User: What surface does this 83-residue minibinder cover on its target, thiamine diphosphokinase?

Target sequence: MLHPNIVSSASAICLVGGAALRRTAFATVAPYVGGFVGVDSGADHLLAGGITPLAVIGDLDSVSPQARAAFADRLWQIPEQETTDFEKALTRVTAPFVIALGFTGGRMDHALSVLNVMARRPDRGVFLVDGDDVSYLAPQGDSVVDLPAGTRVSLMPLGDVRASVAGVAWPFTDWALHPVGRNSASNMATGGPVRVSAQGPLLVTLPQSCLAAALTGGLRAG

Starting binder: SFEGLNKFERALVLFKEFIDVLENFKGTELEKFRALRRIFNEILKLADEDEPLPEEDDKQDDKIVNSAAKLYKEYLKEYEKNK

Structure prediction before any mutation:
Amino acid sequence: MLHPNIVSSASAICLVGGAALRRTAFATVAPYVGGFVGVDSGADHLLAGGITPLAVIGDLDSVSPQARAAFADRLWQIPEQETTDFEKALTRVTAPFVIALGFTGGRMDHALSVLNVMARRPDRGVFLVDGDDVSYLAPQGDSVVDLPAGTRVSLMPLGDVRASVAGVAWPFTDWALHPVGRNSASNMATGGPVRVSAQGPLLVTLPQSCLAAALTGGLRAG
Amino acid sequence: SFEGLNKFERALVLFKEFIDVLENFKGTELEKFRALRRIFNEILKLADEDEPLPEEDDKQDDKIVNSAAKLYKEYLKEYEKNK
């Protein structure tokens, strides 16, 4: 039997994991989302922040007794061991796009697993906001993000990618990129439109202060 | 000016500016959007600065940040409606 959607929303949803959060993490994303979903121990962050999540999803073995008590009527235990808690939550939430907090500030293997899930689900519109960064998959085809001069831009392939980029200090046209091959991890905007053409899963990483620009450039029109 | 102000007092100055732009801005809608985005980002950046505050001011600083986020959210809803 297929599992039902736990959360279905006309507004974007923020998934909250257990990795360390900046003091301002919730305030940073709150303007863009209609609600929060706790992912395993991410429920503890939500409790500490005074935020009532729409649901708490995961195997729930890391959720504190306090968060379990506070959110008892919205706990969704998913005990299967084949997928991560991030994927368990992402596959049970329907929203126009998803912002993810608390997934990359800890173990490297968890961060790599999140990127793997993002690359396997490119149409979900996932925006990973942790540390000083926002990361997302470039839309397939052409997209534009408007950035101040000097803004760092990272373009990292998560698989076989063909890409062009203009409006940066080190532009390129029709390059073949690969996780074990060429990338553009350390590029920089020259001011104004940064134009990206991508085929395949290309991860764009920008400063977190560019979240609004990322949401404009990272969501497919139509 | 920020001369002699602690982190919380500087946050209040930014928050007042944010409110003034929300209520009294006399430019284009795009100019207003850019101004609000800039000030909101400044409020967030200031809140992340590592400056010790008394516990009471630290709690009020969080309240400013959360209030700005709520107002910005409501602004963005209205901005989207008027597209």
């Amino acid at each position: 039997m297929l599992h039902p959607n736990i959360v279905s929303s006309a507004s974007a949803i923020c998934l909250v994991g257990g990795a360390a959060l900046r003091r301002t993490a919730f305030a940073t994303v709150a303007p863009y989302v209609g609600g929060f979903v706790g992912v395993d121990s991410g429920a503890d962050h939500l409790l500490a922040g005074g935020i009532t999540p729409l649901a708490v999803i995961g195997d729930l073995d890391s959720v504190s007794p306090q968060a379990r008590a506070a959110f008892a009527d919205r706990l969704w235990q998913i005990p299967e061991q084949e997928t991560t808690d991030f994927e368990k939550a992402l596959t049970r939430v329907t929203a126009p796009f998803v912002i993810a907090l608390g997934f990359t500030g800890g173990r490297m293997d968890h961060a790599l697993s999140v990127l793997n899930v993002m690359a396997r689900r490119p149409d979900r519109g996932v925006f990973l906001v942790d540390g000083d960064d926002v990361s997302y998959l470039a839309p397939q085809g052409d997209s534009v993000v408007d950035l101040p001069a000097g803004t760092r831009v990272s373009l990292m392939p998560l698989g076989d990618v063909r890409a062009s980029v203009a409006g940066v200090a080190w532009p390129f046209t029709d390059w073949a990129l690969h996780p074990v091959g060429r990338n553009s991890a350390s590029n920089m905007a020259t001011g104004g439109p940064v134009r990206v053409s991508a085929q395949g899963p290309l991860l764009v990483t920008l400063p977190q202060s560019c979240l609004a620009a990322a949401l404009t450039g990272g969501l497919r029109a139509g | 000016s920020f001369e002699g102000l602690n982190k919380f007092e500087r946050a209040l100055v930014l928050f007042k500016e944010f409110i003034d732009v929300l209520e009294n801005f006399k430019g284009t809608e795009l100019e207003k959007f850019r101004a609000l985005r800039r000030i909101f980002n400044e409020i967030l950046k200031l809140a992340d600065e590592d400056e010790p505050l008394p516990e009471e001011d630290d709690k009020q600083d969080d309240k400013i940040v959360n209030s700005a986020a709520k107002l910005y959210k409501e602004y963005l809803k209205e901005y989207e409606k008027n597209k």

Advisor: It covers a helical stretch of the target bearing Thr24, Ala27, Thr28, Pro31 and Tyr32, along with the loop residues Arg22, Arg23 and Ser209. The binder meets this surface mainly with its second and third helices. Every complex here is a model, and every binding outcome is a prediction drawn from it, not a measurement.

User: With the starting design as the reference, what do R37D and K73G do together?

Advisor: They give a large predicted gain. On helix 2, binder Arg37 only grazes target Ala212, while Asp37 lightly touches target Tyr32, Ser209 and Ala212. On helix 3, Lys73 rests against target Pro31 and hydrogen bonds to the backbone of target Val33, whereas Gly73 just brushes the proline. Binder Phe33 also gains contact with target Ala212, and binder Asp48 adds a hydrogen bond to the backbone of target Thr24. Neither swap can be credited alone, and both enter the new reference.

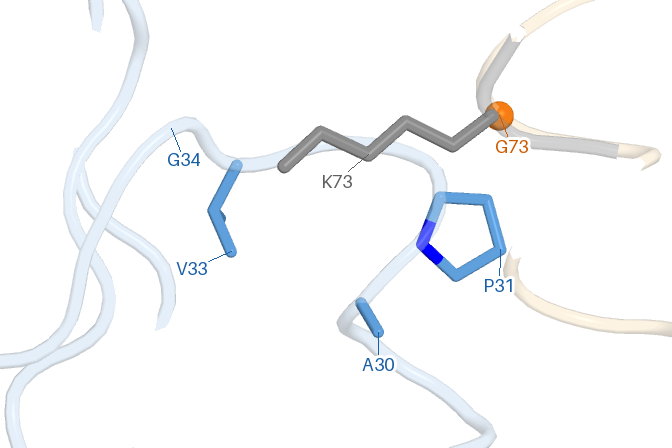
K73G near target Ala30, Pro31, Val33 and Gly34, with the old side chain gray, the new residue orange and the target's residues blue. Each close-up shows one of several predicted models, with close polar atoms joined by dashes; the text follows the consensus of the predictions, so the two can differ.

User: What about D48L?

Advisor: D48L is predicted to weaken binding. Asp48, on helix 2, forms a salt bridge with target Arg22 and hydrogen bonds to target Thr24. Leucine lies against both residues but can make neither kind of bond, which suggests this spot needs polar partners. Asp48 stays.

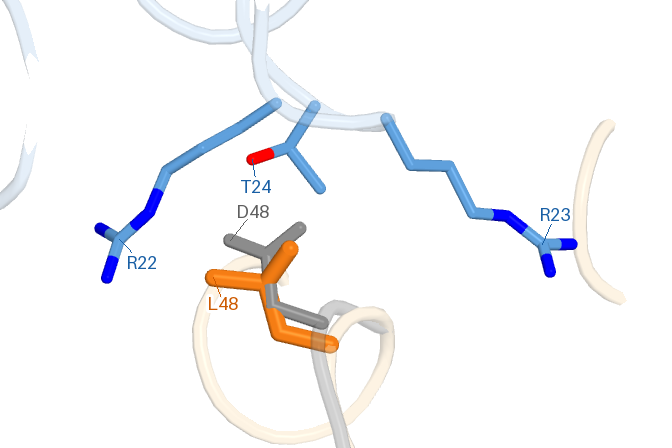
D48L beside target Arg22, Arg23 and Thr24.

User: How does G73S fare?

Advisor: It brings a large predicted loss, so glycine remains. Binder Ser73 presses against target Pro31, which glycine hardly reaches. Even a small side chain may keep helix 3 from settling close to the target.

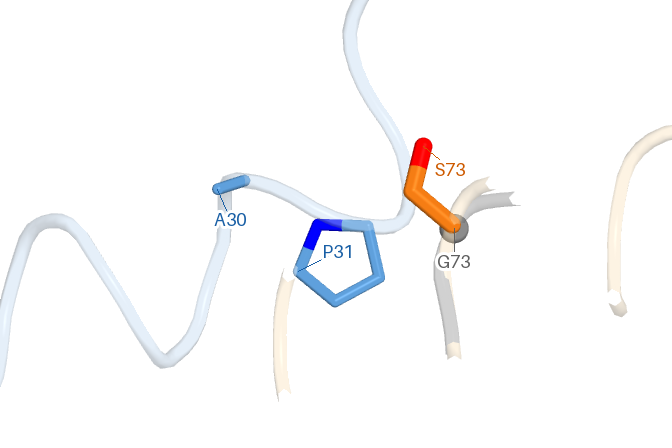
G73S beside target Ala30 and Pro31.

User: And D58E?

Advisor: Predicted binding is essentially unchanged. Asp58, on helix 3, makes a salt bridge with target Arg23 and hydrogen bonds to it through its own backbone. Glutamate keeps the bridge and trades the hydrogen bond for close contact, so the negative charge may be what counts. The reference keeps Asp58.

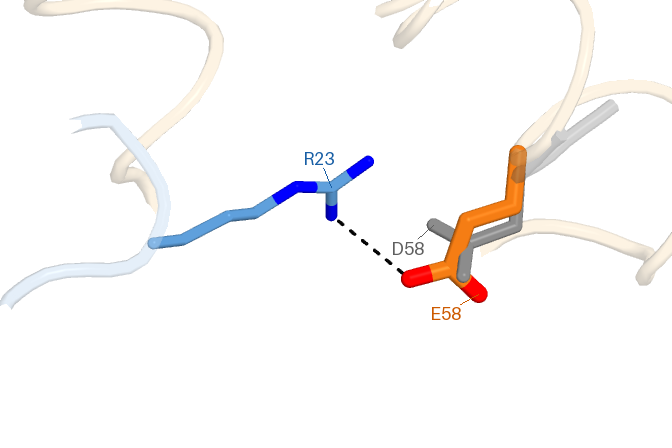
D58E with target Arg23.

User: What happens with N41Q and L44T?

Advisor: Predicted binding is greatly reduced, and the variant is dropped. Both swaps are on helix 2. Gln41 still meets target Ser209 but lacks the hydrogen bond Asn41 makes to its backbone. Leu44 sits against target Thr24, Ala27 and Thr28, while the shorter Thr44 only skims the two threonines. Binder Phe40 picks up target Thr28, and binder Phe33 loses target Ala212. This variant alone cannot separate the two swaps.

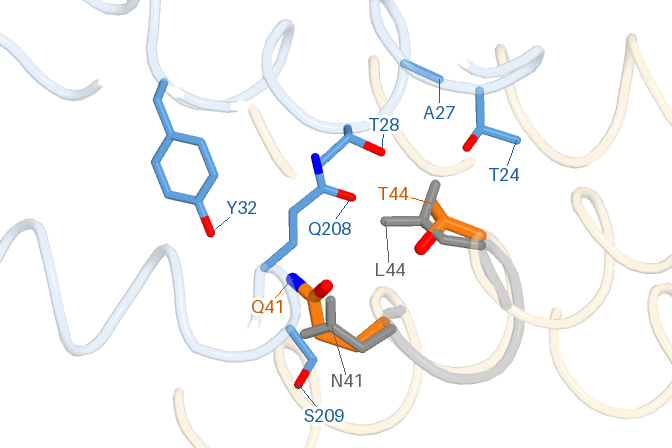
N41Q and L44T with target Thr24, Ala27, Thr28, Tyr32, Gln208 and Ser209.

User: What does L46T do?

Advisor: The predicted effect is positive, and L46T joins the reference. Neither leucine nor threonine at this helix 2 position keeps a consistent contact with the target, so the contacts do not explain the gain.

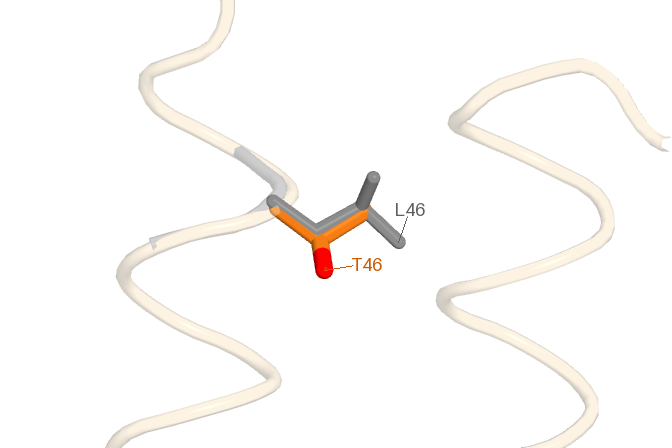
L46T, with no target residue near enough to be drawn.

User: How about F40G with D61N?

Advisor: The pair is predicted to weaken binding sharply. Phe40, on helix 2, lays its ring against target Pro31, and glycine has no side chain to replace it. On helix 3, Asp61 has a faint contact with target Arg23 that Asn61 lacks. The missing ring seems the likelier cause, though it is not tested alone. Neither swap is kept.

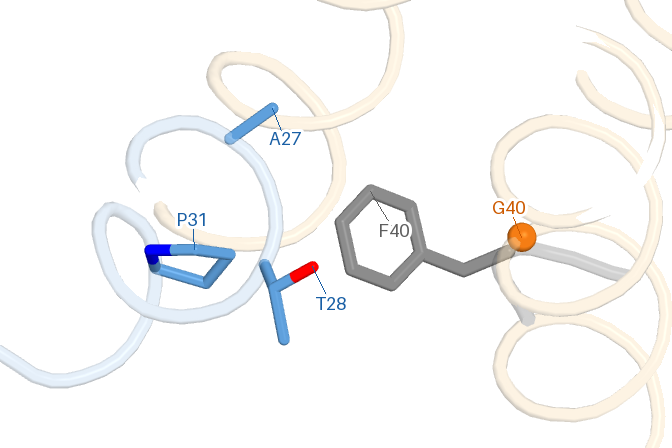
F40G near target Ala27, Thr28 and Pro31.

User: And D37L with D58S?

Advisor: The result is a large predicted loss, and the reference stands. Binder Leu37 gives up the light contacts of Asp37 with target Tyr32, Ser209 and Ala212. Binder Ser58 only brushes target Arg23, without the salt bridge or backbone hydrogen bond of Asp58. Losing that charge pair plausibly hurts, but the binder also shifts on the target, and either swap could be responsible.

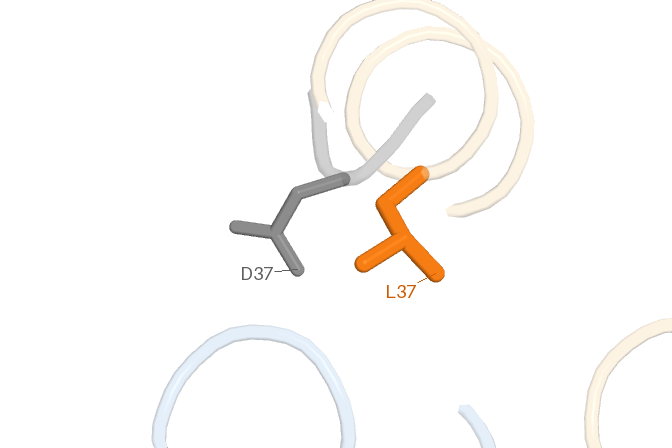
D37L, with the old binder laid onto the new pose and no target residue near enough to be drawn.

User: What is the effect of A47E?

Advisor: Predicted binding is reduced, so Ala47 stays. Alanine and glutamate at this helix 2 position both make only glancing contact with target Arg23 and Thr24. The new acid forms no salt bridge, and binder Asp58 loses its backbone hydrogen bond to target Arg23. The longer side chain may disturb the fit around that arginine.

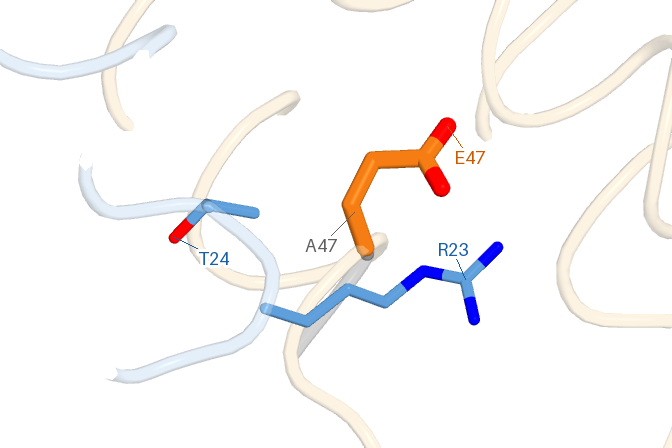
A47E beside target Arg23 and Thr24.

User: What about D61L?

Advisor: D61L is predicted to strengthen binding and is carried forward. Binder Leu61, like the aspartate, only grazes target Arg23. Elsewhere, binder Leu44 loses contact with target Ala27, and binder Asp48 loses its hydrogen bond to the backbone of target Thr24. These changes do not account for a gain. One possibility is that leucine, a better helix former than aspartate, steadies helix 3.

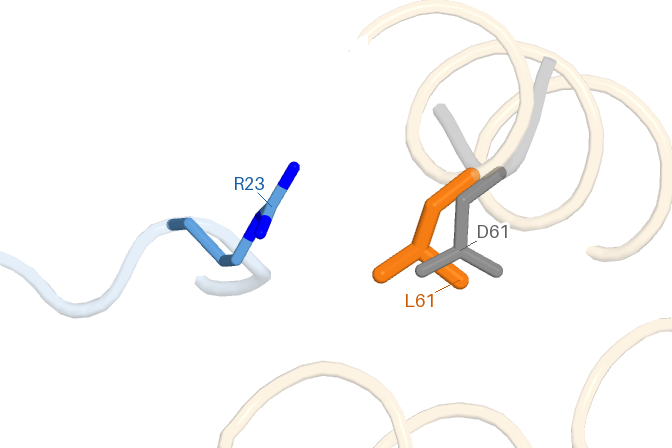
D61L with target Arg23.

User: How does L44S fare?

Advisor: The predicted effect is strongly negative. Binder Leu44 fits against target Thr24 and Thr28, which serine scarcely reaches. Binder Phe40 gains contact with target Thr28, apparently without making up the difference. Threonines offer methyl groups as well as hydroxyls, and leucine probably serves to bury that nonpolar surface. It is retained.

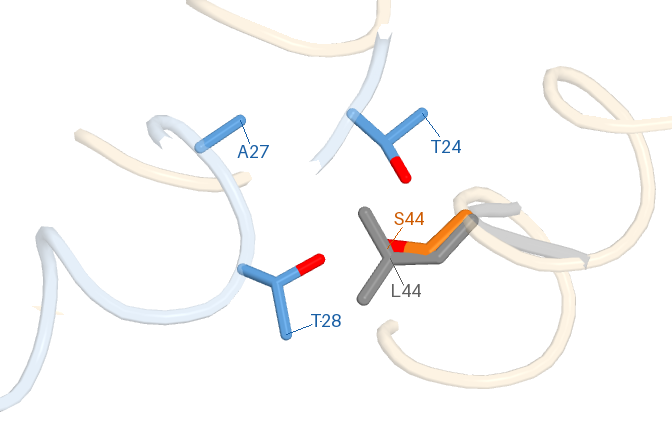
L44S facing target Thr24, Ala27 and Thr28.

User: And N41Q by itself?

Advisor: Predicted binding stays about the same, and the reference keeps Asn41. Glutamine still rests on target Ser209 but loses the hydrogen bond to its backbone, so that bond looks dispensable. This points to L44T as the main trouble in the earlier pair, although the reference has changed since then.

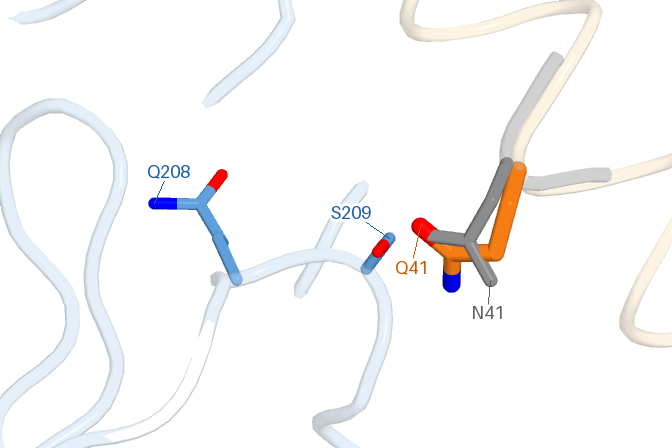
N41Q beside target Gln208 and Ser209.

User: What does L61I do?

Advisor: It makes no clear difference to predicted binding. Isoleucine and leucine both lie at the edge of contact with target Arg23, and binder Phe33 regains target Ala212 with no evident benefit. Either aliphatic side chain seems acceptable, even though isoleucine is the weaker helix former. Leu61 stays.

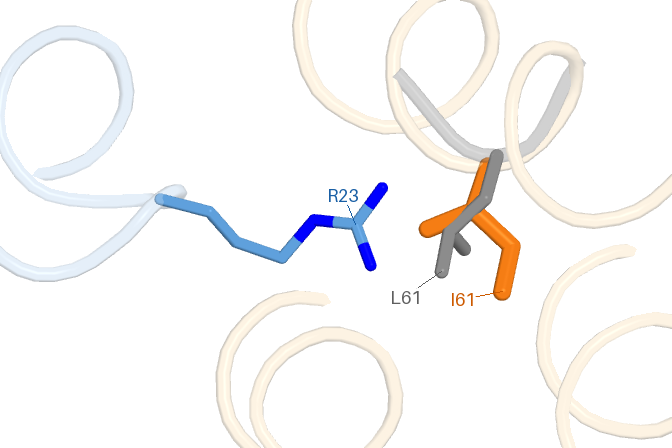
L61I with target Arg23.

User: How about L44I with L61F?

Advisor: This variant shows a predicted loss and is set aside. Binder Ile44 contacts target Thr24 and Ala27, where leucine contacts Thr24 and Thr28. Binder Phe61 loses the slight touch on target Arg23. Binder Asp48 also stops pressing against target Arg22, while binder Phe33 gains target Ala212. Isoleucine branches close to the backbone and may fit less well, but the phenylalanine could also be at fault.

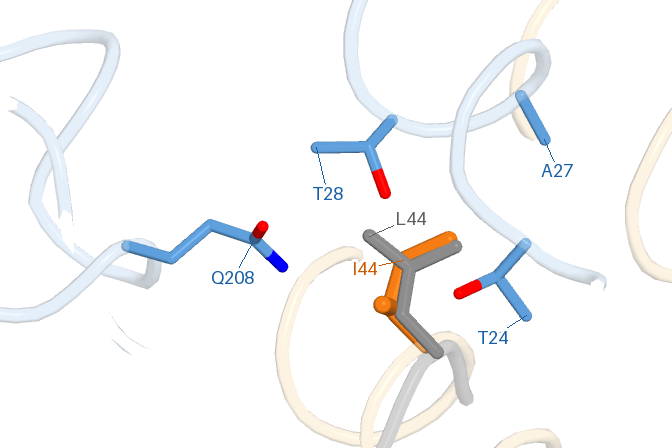
L44I near target Thr24, Ala27, Thr28 and Gln208.

User: What happens with F8K and P52D?

Advisor: The predicted effect is roughly neutral, and neither is adopted. Binder position 8 is on helix 1 and position 52 is in a loop. Neither holds a lasting contact with the target before or after, which may be why the new charges matter little.

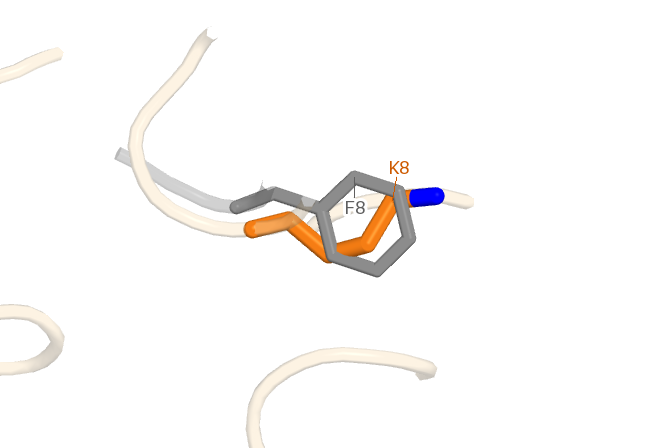
F8K, with no target residue near enough to be drawn.

User: And A47Q?

Advisor: A47Q is predicted to weaken binding, so alanine remains. Glutamine makes fuller contact with target Arg23 and Thr24, and binder Leu44 regains target Ala27. However, binder Asp48 no longer sits snugly on target Arg22, and binder Asp58 loses its backbone hydrogen bond to target Arg23. D58E loses that bond at no clear cost, so general crowding seems a better explanation for both A47Q and A47E.

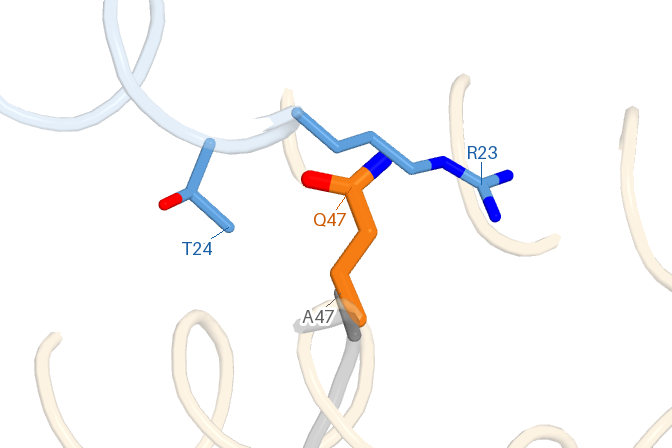
A47Q beside target Arg23 and Thr24.

User: What do F40Y and L44K do?

Advisor: Together their predicted effect is negative, and the reference holds. Binder Tyr40 keeps the ring contact with target Pro31 and adds a hydrogen bond to the backbone of target Ala27. Binder Lys44 lies on target Thr24 and Thr28 as leucine does, while binder Ala69 loses target Pro31. Partly burying a charge may be costly, or the added hydroxyl may nudge helix 3, but the two effects are not separated.

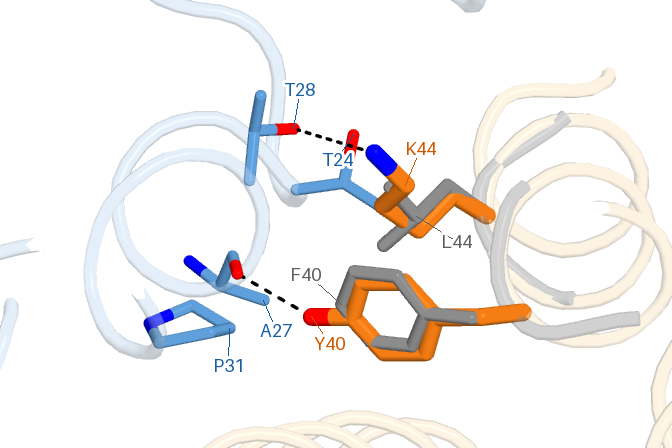
F40Y and L44K with target Thr24, Ala27, Thr28 and Pro31.

User: Which design ranks best overall?

Advisor: The one carrying R37D, L46T, D61L and K73G. Its predicted binding is greatly improved over the start, and its interface is modelled with confidence.

Final sequence: SFEGLNKFERALVLFKEFIDVLENFKGTELEKFRALDRIFNEILKTADEDEPLPEEDDKQLDKIVNSAAKLYGEYLKEYEKNK

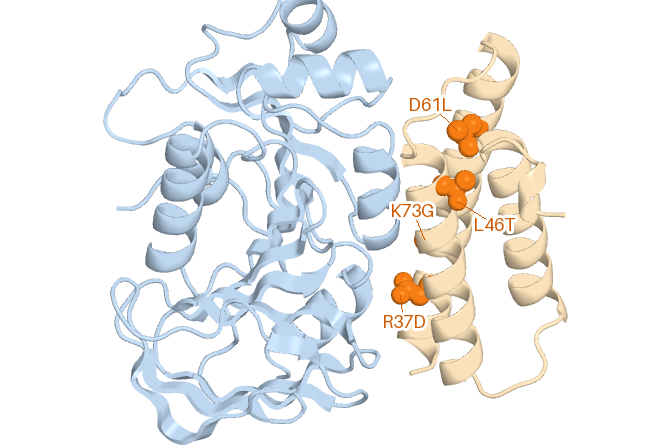
The final complex, with the target pale blue, the binder pale orange and the side chains that differ from the start as orange spheres.

User: What does this target want from a binder?

Advisor: The predictions favor acids facing the target's two arginines and nonpolar side chains along its helix. Binder Asp48 pairs with target Arg22 and hydrogen bonds to target Thr24. Either aspartate or glutamate at binder position 58 serves target Arg23. Binder Leu44 covers target Thr24 and Thr28, and an aromatic ring at binder position 40 appears to suit target Pro31, though that rests on paired swaps.

In the final model, binder Ala69, Tyr72 and Leu76 also surround target Pro31, and binder Asp62 and Arg34 form salt bridges with target Arg23 and Asp146 respectively. No variant tests those positions.

Where the binder seems short of room, the predictions prefer small residues, namely Ala47 and Gly73. They also favor Thr46 and leucine or isoleucine at position 61, for reasons the contacts leave open, while Asp37 has support only alongside Gly73. They argue against enlarging binder positions 47 or 73, replacing Leu44 with a small polar residue, or trading the charge of Asp48 for a nonpolar side chain.